The target is a DUF2442 domain-containing protein from Chloroflexota.

Target sequence: MQEPVIHETRNEARGLRFTETHVMVDLADGRIIGVPLHFFPLLEAATDAEKENYRLYGLSIYWDDIDDGIDLTAMISGLYIPPTREYLEELRLSLGARLAATT

Starting nanobody, numbered sequentially along its chain: QVQLQESGGGLVQAGGSLRLSCAASGRTLVINRIGWFRQAPGKEREFVATINRIGGKTYYTDSVKGRFTISRDNAKNTVYLQMNSLKPDDTAVYYCAAPIGSILEVYLESQYDYWGQGTQVTVSS

Computed backbone of the complex, before any changes:
């Protein structure tokens, strides 16, 4: 069992998994941060394959297939705001057009 | 609130180089993307380049590919546009811009919400 070394270790994302409503991010120090998917409608609409294709950058996560990501510091600090209904409507139309074009 | 400020514009001879900077301030942690647009006199503003600040993925308009490089320094909340092999046709006011949220069509100016004041680039023959 490895003891934490606070003074020289930066806390960072180590992995993640999805639930129906959240992405659950494991941190190096053993904490788990739950990030509600409804804050990130592109990620929420992503396929399982797209959700699996991510990269970790310290406390940030990036999904190549949707060209978008999450900053966990911003999430924990309450800086993300849930999208408005108007924004979600516009995004849904754009996603529908994009999916139709790729089929 | 986010504020964007461009700098680095000026007069340069054709074939020369300039480096533009876009400094972001305010609630910058939620700004995942910064793009560059330009407007020549009497023309519509056009997309130049964009970068995702987390993943670093870049897009360029065709006329600048191989000559311009967009990059970021997240510690300084700054995005750079290195412009090499400049041509008189590159003469324009250059603007940086950022969207409020995620966007799908990164080349469309209508999807960017915050805009800088612009910096003039003039390329002489």

Every structure and effect described here is a computed prediction, unconfirmed by experiment.

## Position 52

What happens on swapping the binder's asparagine 52 to glutamine, in CDR2?

Predicted affinity increases, and this candidate becomes the parent sequence, the base for further swaps. Both residues rest against target Tyr62 and hydrogen-bond to the backbone of target Asp67. The longer amide may reach more comfortably, but the unchanged contacts do not explain the gain.

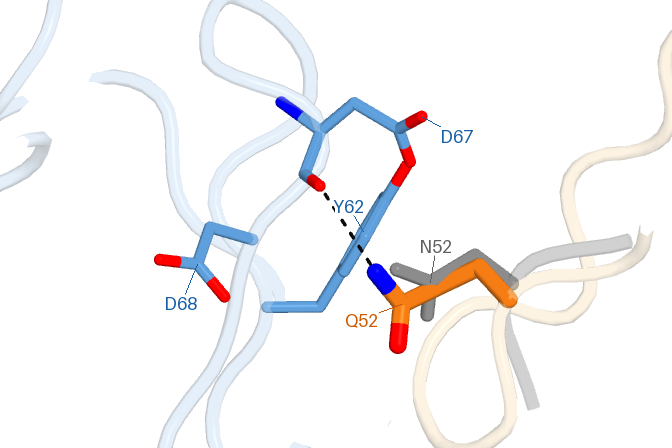
Asparagine 52 to glutamine, with the old side chain gray, the new one orange, and target Tyr62, Asp67 and Asp68 blue. Here and below, any dashes link polar atoms that lie close in one sampled model; only those that persist from model to model count as bonds in the text.

## Position 57

How does the binder fare with lysine 57 to glutamine, also in CDR2?

It ranks far worse, so Lys57 stays. The lysine lies against target Asp67, whereas the candidate cannot be placed reliably on the target. Removing a positive charge beside an acidic residue may contribute, though that contact alone hardly explains so large a drop.

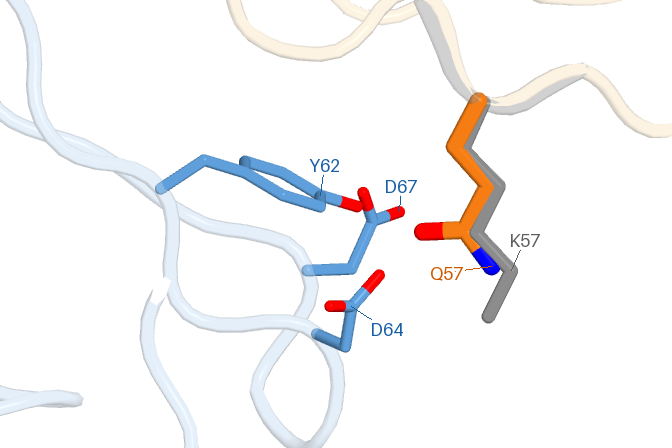
Lysine 57 to glutamine, overlaid on the parent's pose near target Tyr62, Asp64 and Asp67.

## Position 104

In the binder's CDR3, what does leucine 104 to phenylalanine do?

Computed binding is about the same, and the parent sequence is kept. Leucine nestles against target Leu42, Leu91, Ser94 and Leu95, a largely hydrophobic helical surface. Phenylalanine gives up Leu95, adds target Tyr87 and Glu90, and hydrogen-bonds through its backbone to target Arg98. The surface seems to accommodate the ring without rewarding it.

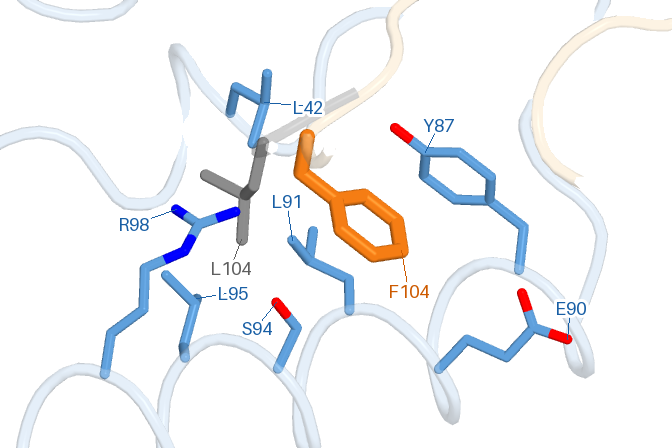
Leucine 104 to phenylalanine among target Leu42, Tyr87, Leu91, Leu95 and Arg98.

## Positions 27, 33 and 55

What follows from arginine 27 to valine and arginine 33 to lysine in CDR1, with glycine 55 to valine in CDR2?

Computed binding goes down, and the swaps are dropped. Lys33 preserves the salt bridge to target Asp67, Val55 presses on target Tyr57 and Tyr62, and position 27 only grazes the target either way. However, the binder shifts: its Leu29 and Val30 lose their packing on target Leu79, and Leu29 moves against target Phe39, Phe40 and Tyr80. That rearrangement may be the cost, but no single swap can be blamed.

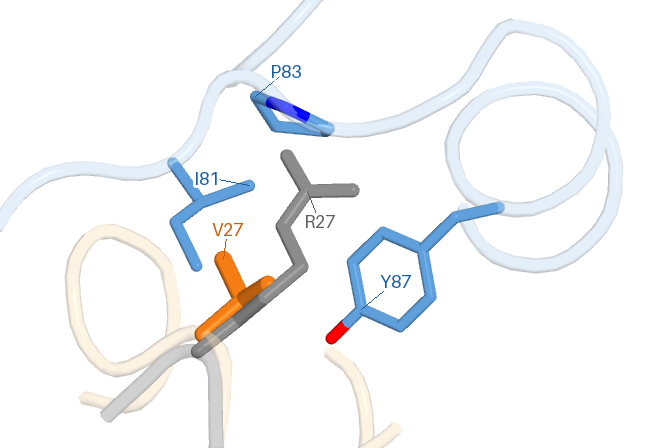
Arginine 27 to valine near target Ile81, Pro83 and Tyr87, with the old binder overlaid on the new pose.

## Positions 33, 53 and 103

What if all three binder loops change, with arginine 33 to alanine, arginine 53 to tryptophan and isoleucine 103 to threonine?

Predicted affinity decreases sharply, and the parent sequence stands. In the parent, Arg33 and Arg53 form salt bridges with target Asp67 and Asp71 respectively, while Ile103 makes only slight contact. The candidate has no dependable bound arrangement. Losing both positive partners of this acidic strand is a plausible cause, although the swaps are not separated.

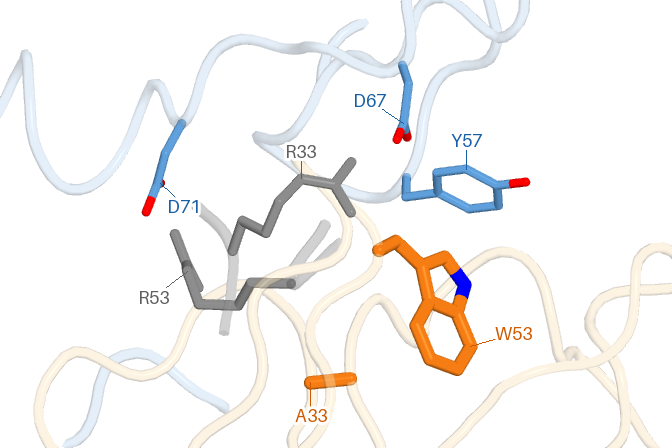
Arginine 53 to tryptophan and arginine 33 to alanine, with target Tyr57, Asp67 and Asp71.

## Positions 29, 101 and 104

Where does a candidate rank with leucine 29 to methionine in CDR1, plus glycine 101 to valine and leucine 104 to tyrosine in CDR3?

It ranks far worse and is set aside. The parent's Leu29 sits against target Ala74 and Leu79, its Gly101 brushes target Tyr87, and its Leu104 covers the leucine-rich helical patch. The new pose is too uncertain to interpret. A hydroxyl among leucines, or a stiffer loop without glycine, could be unfavorable, but both ideas are conjecture.

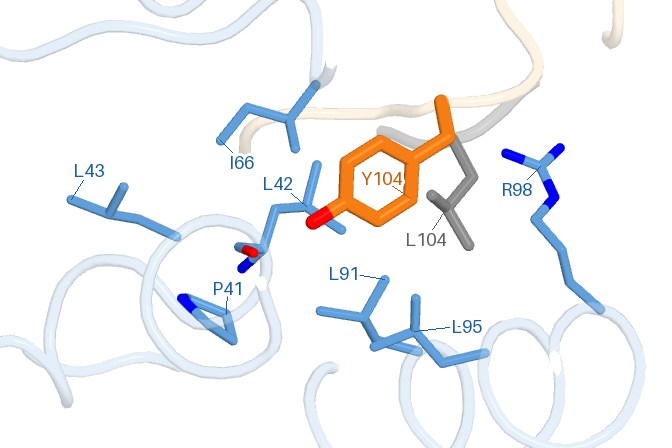
Leucine 104 to tyrosine, superimposed on the parent's pose beside target Leu42, Leu91, Leu95 and Arg98.

## Position 52 again

What is the effect of glutamine 52 to tyrosine in CDR2?

Computed binding goes down steeply, so Gln52 remains. Glutamine fits against target Tyr62 while bonding to the backbone of target Asp67; with tyrosine, no trustworthy pose emerges. A rigid ring may be too bulky where a slim amide can approach the target's strand.

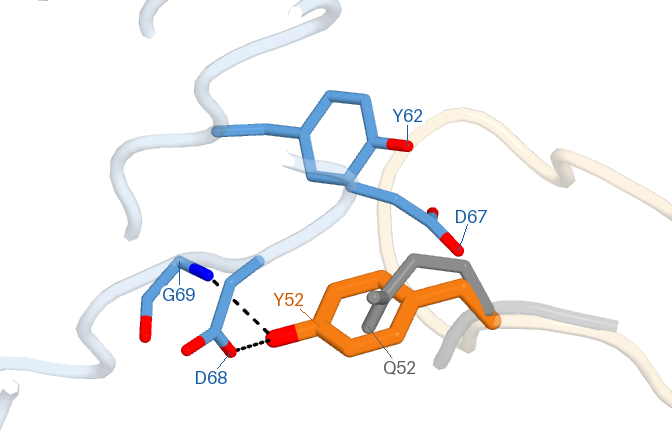
Glutamine 52 to tyrosine beside target Tyr62, Asp67, Asp68 and Gly69.

## Position 54

What comes of isoleucine 54 to valine, also in CDR2?

The candidate ranks worse, and Ile54 is retained. Isoleucine spans target Tyr57, Ser60, Tyr62, Gly69 and Ile70, but valine reaches only the first two. Being one carbon shorter, it probably covers too little of these strands.

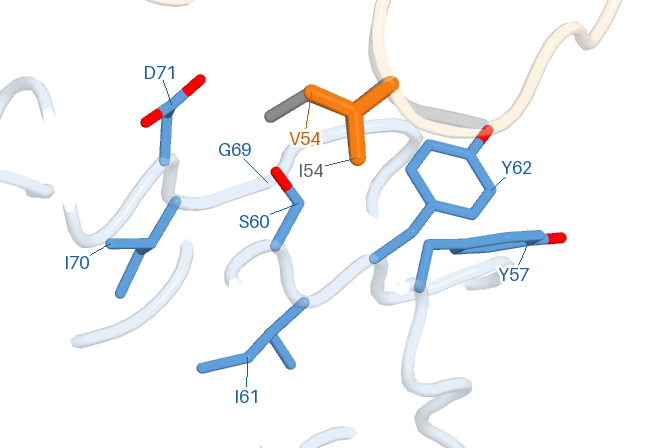
Isoleucine 54 to valine against target Tyr57, Ser60, Tyr62, Gly69 and Ile70.

## Position 111

How does glutamine 111 to lysine, in CDR3, affect the binder?

Computed binding goes up, and Lys111 joins the parent sequence. Glutamine has no consistent partner, whereas lysine forms a salt bridge with Glu90 on a target helix. Binder Glu105 also gains a hydrogen bond to target Ser94, while binder Gln52 loses its bond to the backbone of target Asp67. The new charge pair plausibly helps secure CDR3 against the helix.

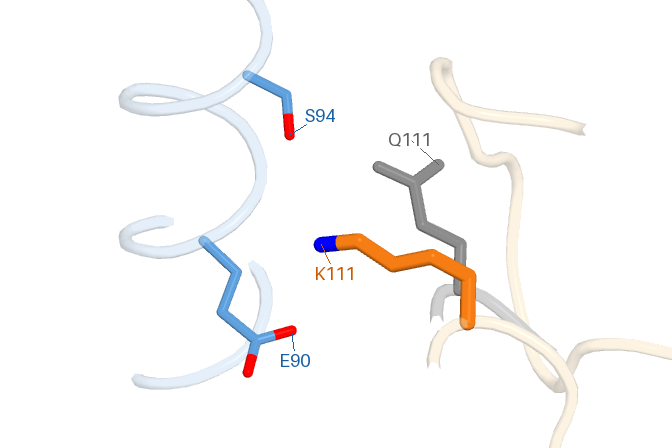
Glutamine 111 to lysine with target Glu90 and Ser94.

## Positions 27, 29 and 104

What do arginine 27 to proline and leucine 29 to isoleucine in CDR1 do alongside leucine 104 to proline in CDR3?

Predicted affinity decreases, and none is kept. Pro27 loses arginine's hydrogen bond to the backbone of target Leu79, and Ile29 only skims that residue. Of leucine's partners on the helical patch, Pro104 retains just target Leu91. Contact thins in both loops, and proline also constrains the backbone, so the cost may be shared.

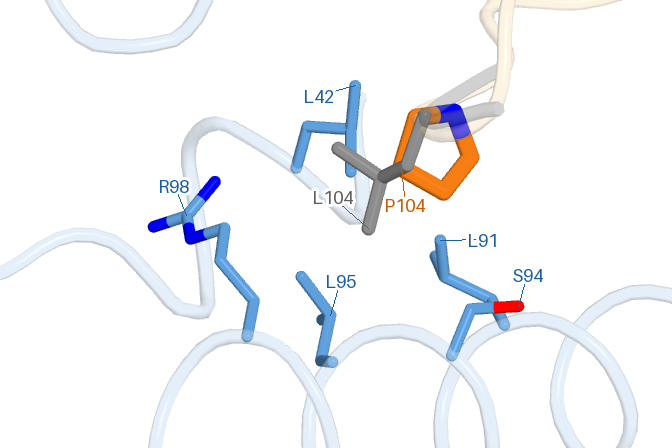
Leucine 104 to proline facing target Leu42, Leu91, Ser94, Leu95 and Arg98.

## Positions 32, 101 and 114

What results from asparagine 32 to glutamine in CDR1, with glycine 101 to histidine and tyrosine 114 to tryptophan in CDR3?

This candidate ranks better, and all three swaps enter the parent sequence. The old residues make little or no contact. Now His101 lies against target Ile81 and Tyr87, Trp114 meets Ile81 too, and Gln32 lightly touches target Asp68. Binder Val30 and Ile100 also close around Ile81. Burying this hydrophobic loop residue probably helps, though no swap can be credited individually.

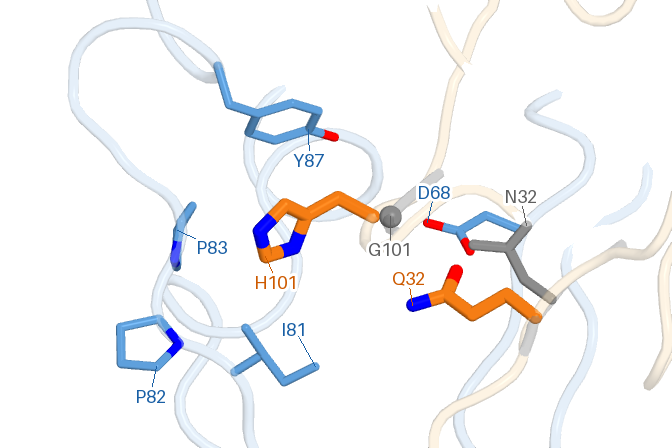
Glycine 101 to histidine and asparagine 32 to glutamine, with target Asp68, Ile81 and Tyr87.

## Positions 29, 54 and 55

How does the binder respond to leucine 29 to tryptophan in CDR1, with isoleucine 54 to tryptophan and glycine 55 to serine in CDR2?

Its computed binding goes down, leaving the parent sequence in place. Trp29 keeps target Ala74 but loses Thr73 and Leu79. Trp54 gains target Tyr57 but loses Ile70 and Asp71, while Ser55 settles on target Tyr62. Binder Lys57 and Tyr59 also let go of target Asp67. The large rings may fit these surfaces less closely than the aliphatic chains do.

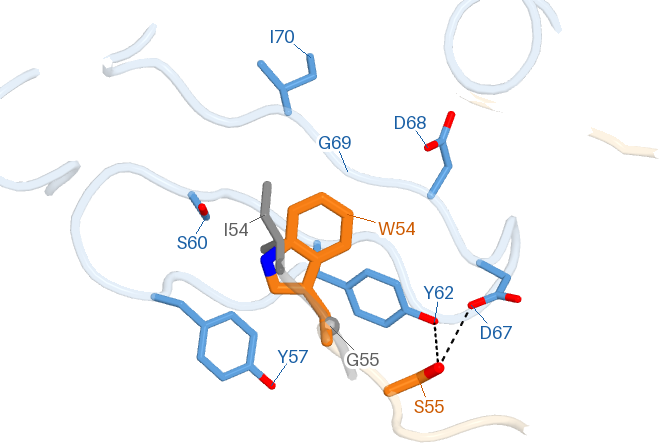
Isoleucine 54 to tryptophan and glycine 55 to serine, near target Tyr57, Tyr62, Gly69 and Ile70.

## Positions 53, 59 and 102

What about arginine 53 to tyrosine and tyrosine 59 to leucine in CDR2, together with serine 102 to proline in CDR3?

The combination ranks worse and is discarded. Each swap removes a polar link to a target aspartate: Arg53's salt bridge to Asp71, Tyr59's hydrogen bond to Asp67, and Ser102's to Asp68. Pro102 does rest against target Leu42 and Asp68, but such packing seems a poor substitute along an acidic strand.

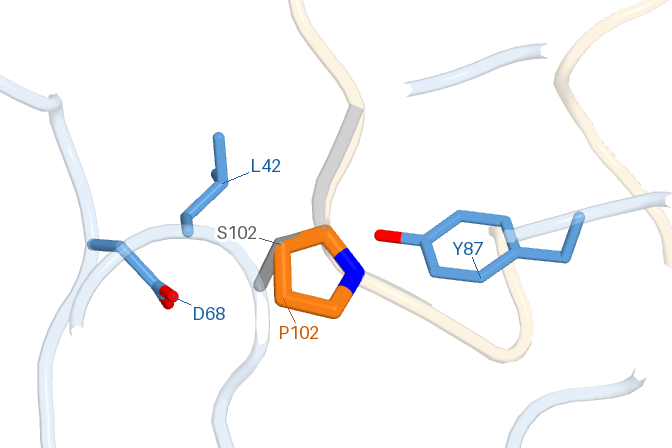
Serine 102 to proline beside target Leu42, Asp68 and Tyr87.

## Position 55

What does glycine 55 to alanine do in CDR2?

Predicted affinity is essentially unchanged, and Gly55 stays. The added methyl turns glancing contact with target Tyr57 and Tyr62 into packing. Meanwhile binder Ile54 trades target Tyr62 and Asp71 for Tyr57, and binder Lys57 leaves target Asp67. Gains and losses appear to cancel.

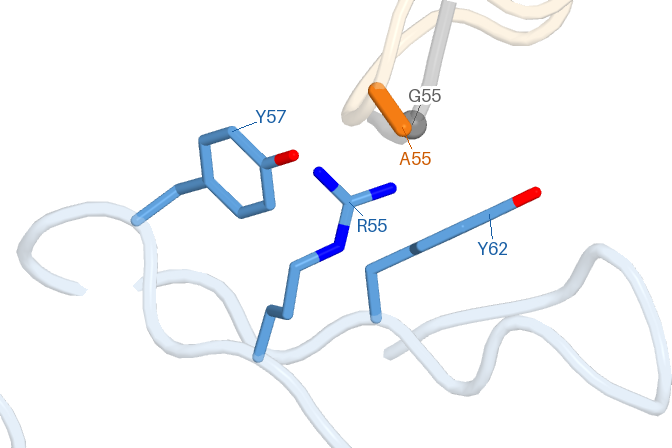
Glycine 55 to alanine near target Arg55, Tyr57 and Tyr62.

## Position 102

How does serine 102 to methionine play out in CDR3?

Predicted affinity decreases, so the parent sequence keeps serine. Methionine preserves the backbone hydrogen bond to target Tyr87 and leans on target Leu42 and Asp68, but cannot replace serine's hydrogen bond to Asp68. Binder Tyr59 also loses its bond to target Asp67. Together with the proline candidate, this suggests that a small hydrogen-bond donor suits the site.

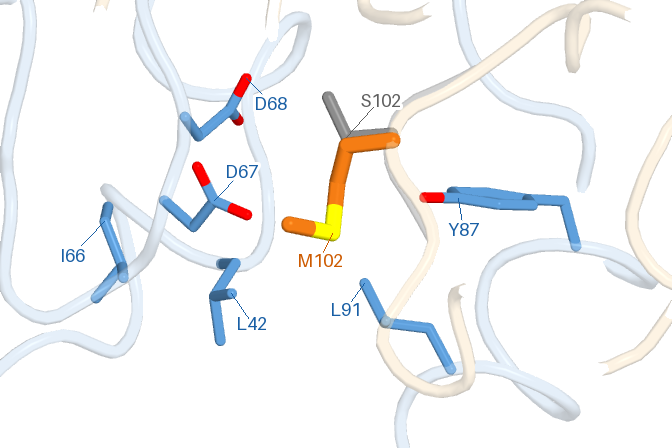
Serine 102 to methionine among target Leu42, Asp67, Asp68 and Tyr87.

## Positions 52, 104 and 114

What happens with glutamine 52 to arginine in CDR2, plus leucine 104 to alanine and tryptophan 114 to tyrosine in CDR3?

Computed binding goes down a long way, and the candidate is dropped. Arg52 gains a salt bridge to target Asp68, but Ala104 loses the packing on the helical patch and Tyr114 no longer holds target Ile81. Binder Val30 also leaves Ile81, and binder Ile54 leaves target Gly69 and Ile70. The added charge pair apparently cannot offset such widespread losses, and arginine's bulk may itself disturb the fit.

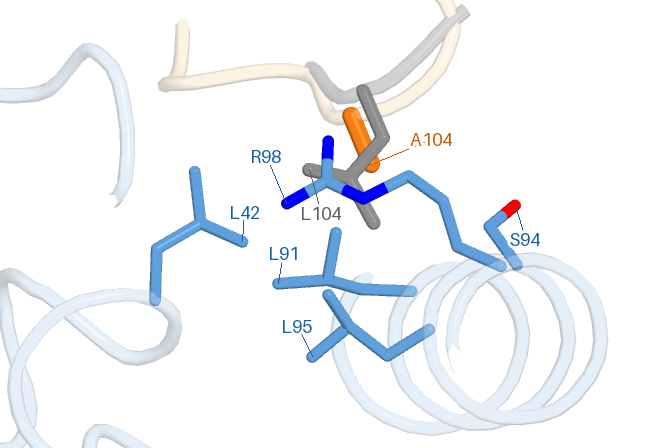
Leucine 104 to alanine opposite target Leu42, Leu91, Ser94, Leu95 and Arg98.

## Positions 27, 30 and 33

Within CDR1, what is the result of arginine 27 to methionine, valine 30 to leucine and arginine 33 to tyrosine?

The candidate ranks worse than the parent sequence, which is retained. Met27 has only faint contact with target Leu79, although Leu30 now reaches it. Tyr33 hydrogen-bonds to target Asp67 in place of the salt bridge, and binder Ile54 loses target Ser60 and Asp71. The missing charge may matter, but it is not tested alone.

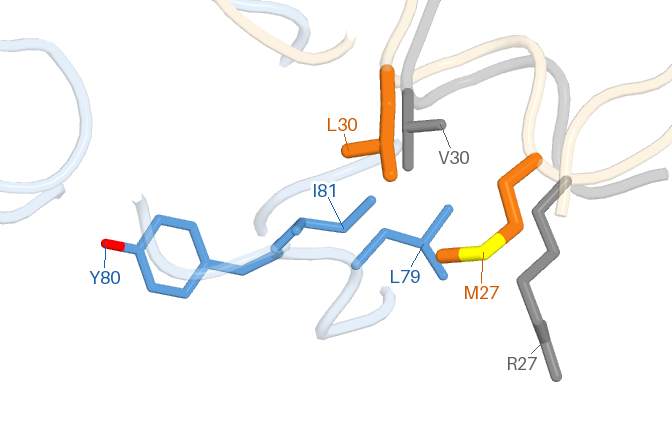
Valine 30 to leucine and arginine 27 to methionine, along target Leu79, Tyr80 and Ile81.

## Positions 29, 101 and 104 again

How do leucine 29 to isoleucine in CDR1, and histidine 101 to methionine and leucine 104 to valine in CDR3, act together?

Computed binding holds roughly level, and the swaps are not adopted. Ile29 moves from target Thr73, Ala74 and Leu79 to Ile81, and Val104 keeps only target Ser94. Met101 retains histidine's partners and adds target Pro41 and Pro83, while binder Val30 gains a backbone hydrogen bond with target Leu79. These gains may compensate, so full coverage of the helical patch does not seem indispensable.

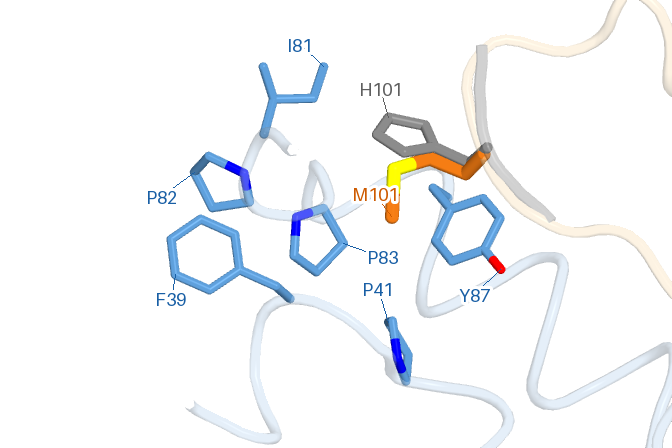
Histidine 101 to methionine with target Pro41, Ile81, Pro83 and Tyr87.

## The resulting design

The best design overall ranks far better than the start. It carries asparagine 32 to glutamine, asparagine 52 to glutamine, glycine 101 to histidine, glutamine 111 to lysine and tyrosine 114 to tryptophan.

Final sequence: QVQLQESGGGLVQAGGSLRLSCAASGRTLVIQRIGWFRQAPGKEREFVATIQRIGGKTYYTDSVKGRFTISRDNAKNTVYLQMNSLKPDDTAVYYCAAPIHSILEVYLESKYDWWGQGTQVTVSS

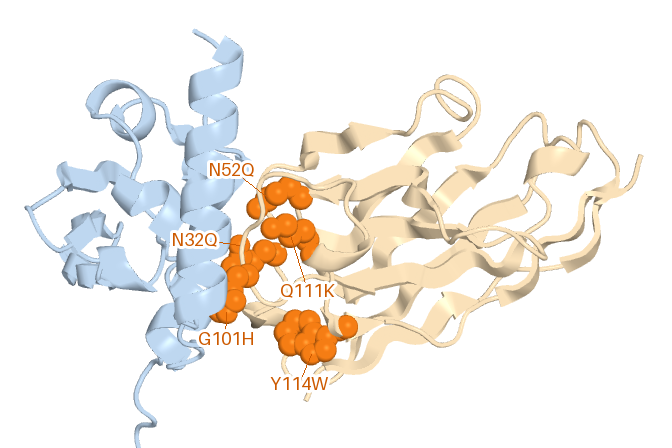
The whole final complex, with the target pale blue, the binder pale orange, and side chains that differ from the start as orange spheres.

## What this target wants

Along the target's acidic strand, the predictions favor positive charges and hydrogen-bond donors: binder Arg33, Lys57 and Tyr59 at Asp67, Ser102 at Asp68, and Arg53 at Asp71. Nearby, they prefer glutamine at binder position 52 and an isoleucine at 54 that reaches across to target Gly69 and Ile70.

On the target's hydrophobic loop, they favor close packing, with binder Arg27 and Leu29 on Leu79, and binder Val30, Ile100, His101 and Trp114 around Ile81. On the helices, they favor leucine or phenylalanine at binder position 104, and lysine at 111 opposite target Glu90.

Single swaps in the binder argue against tyrosine at 52, valine at 54, glutamine at 57 and methionine at 102. Grouped swaps argue, less certainly, against removing the charges at 33 and 53, tryptophans at 29 and 54, and alanine, proline or tyrosine at 104. Overall, predicted affinity tends to increase when idle positions gain a chemically matched partner while the existing salt bridges and most of the packing stay intact.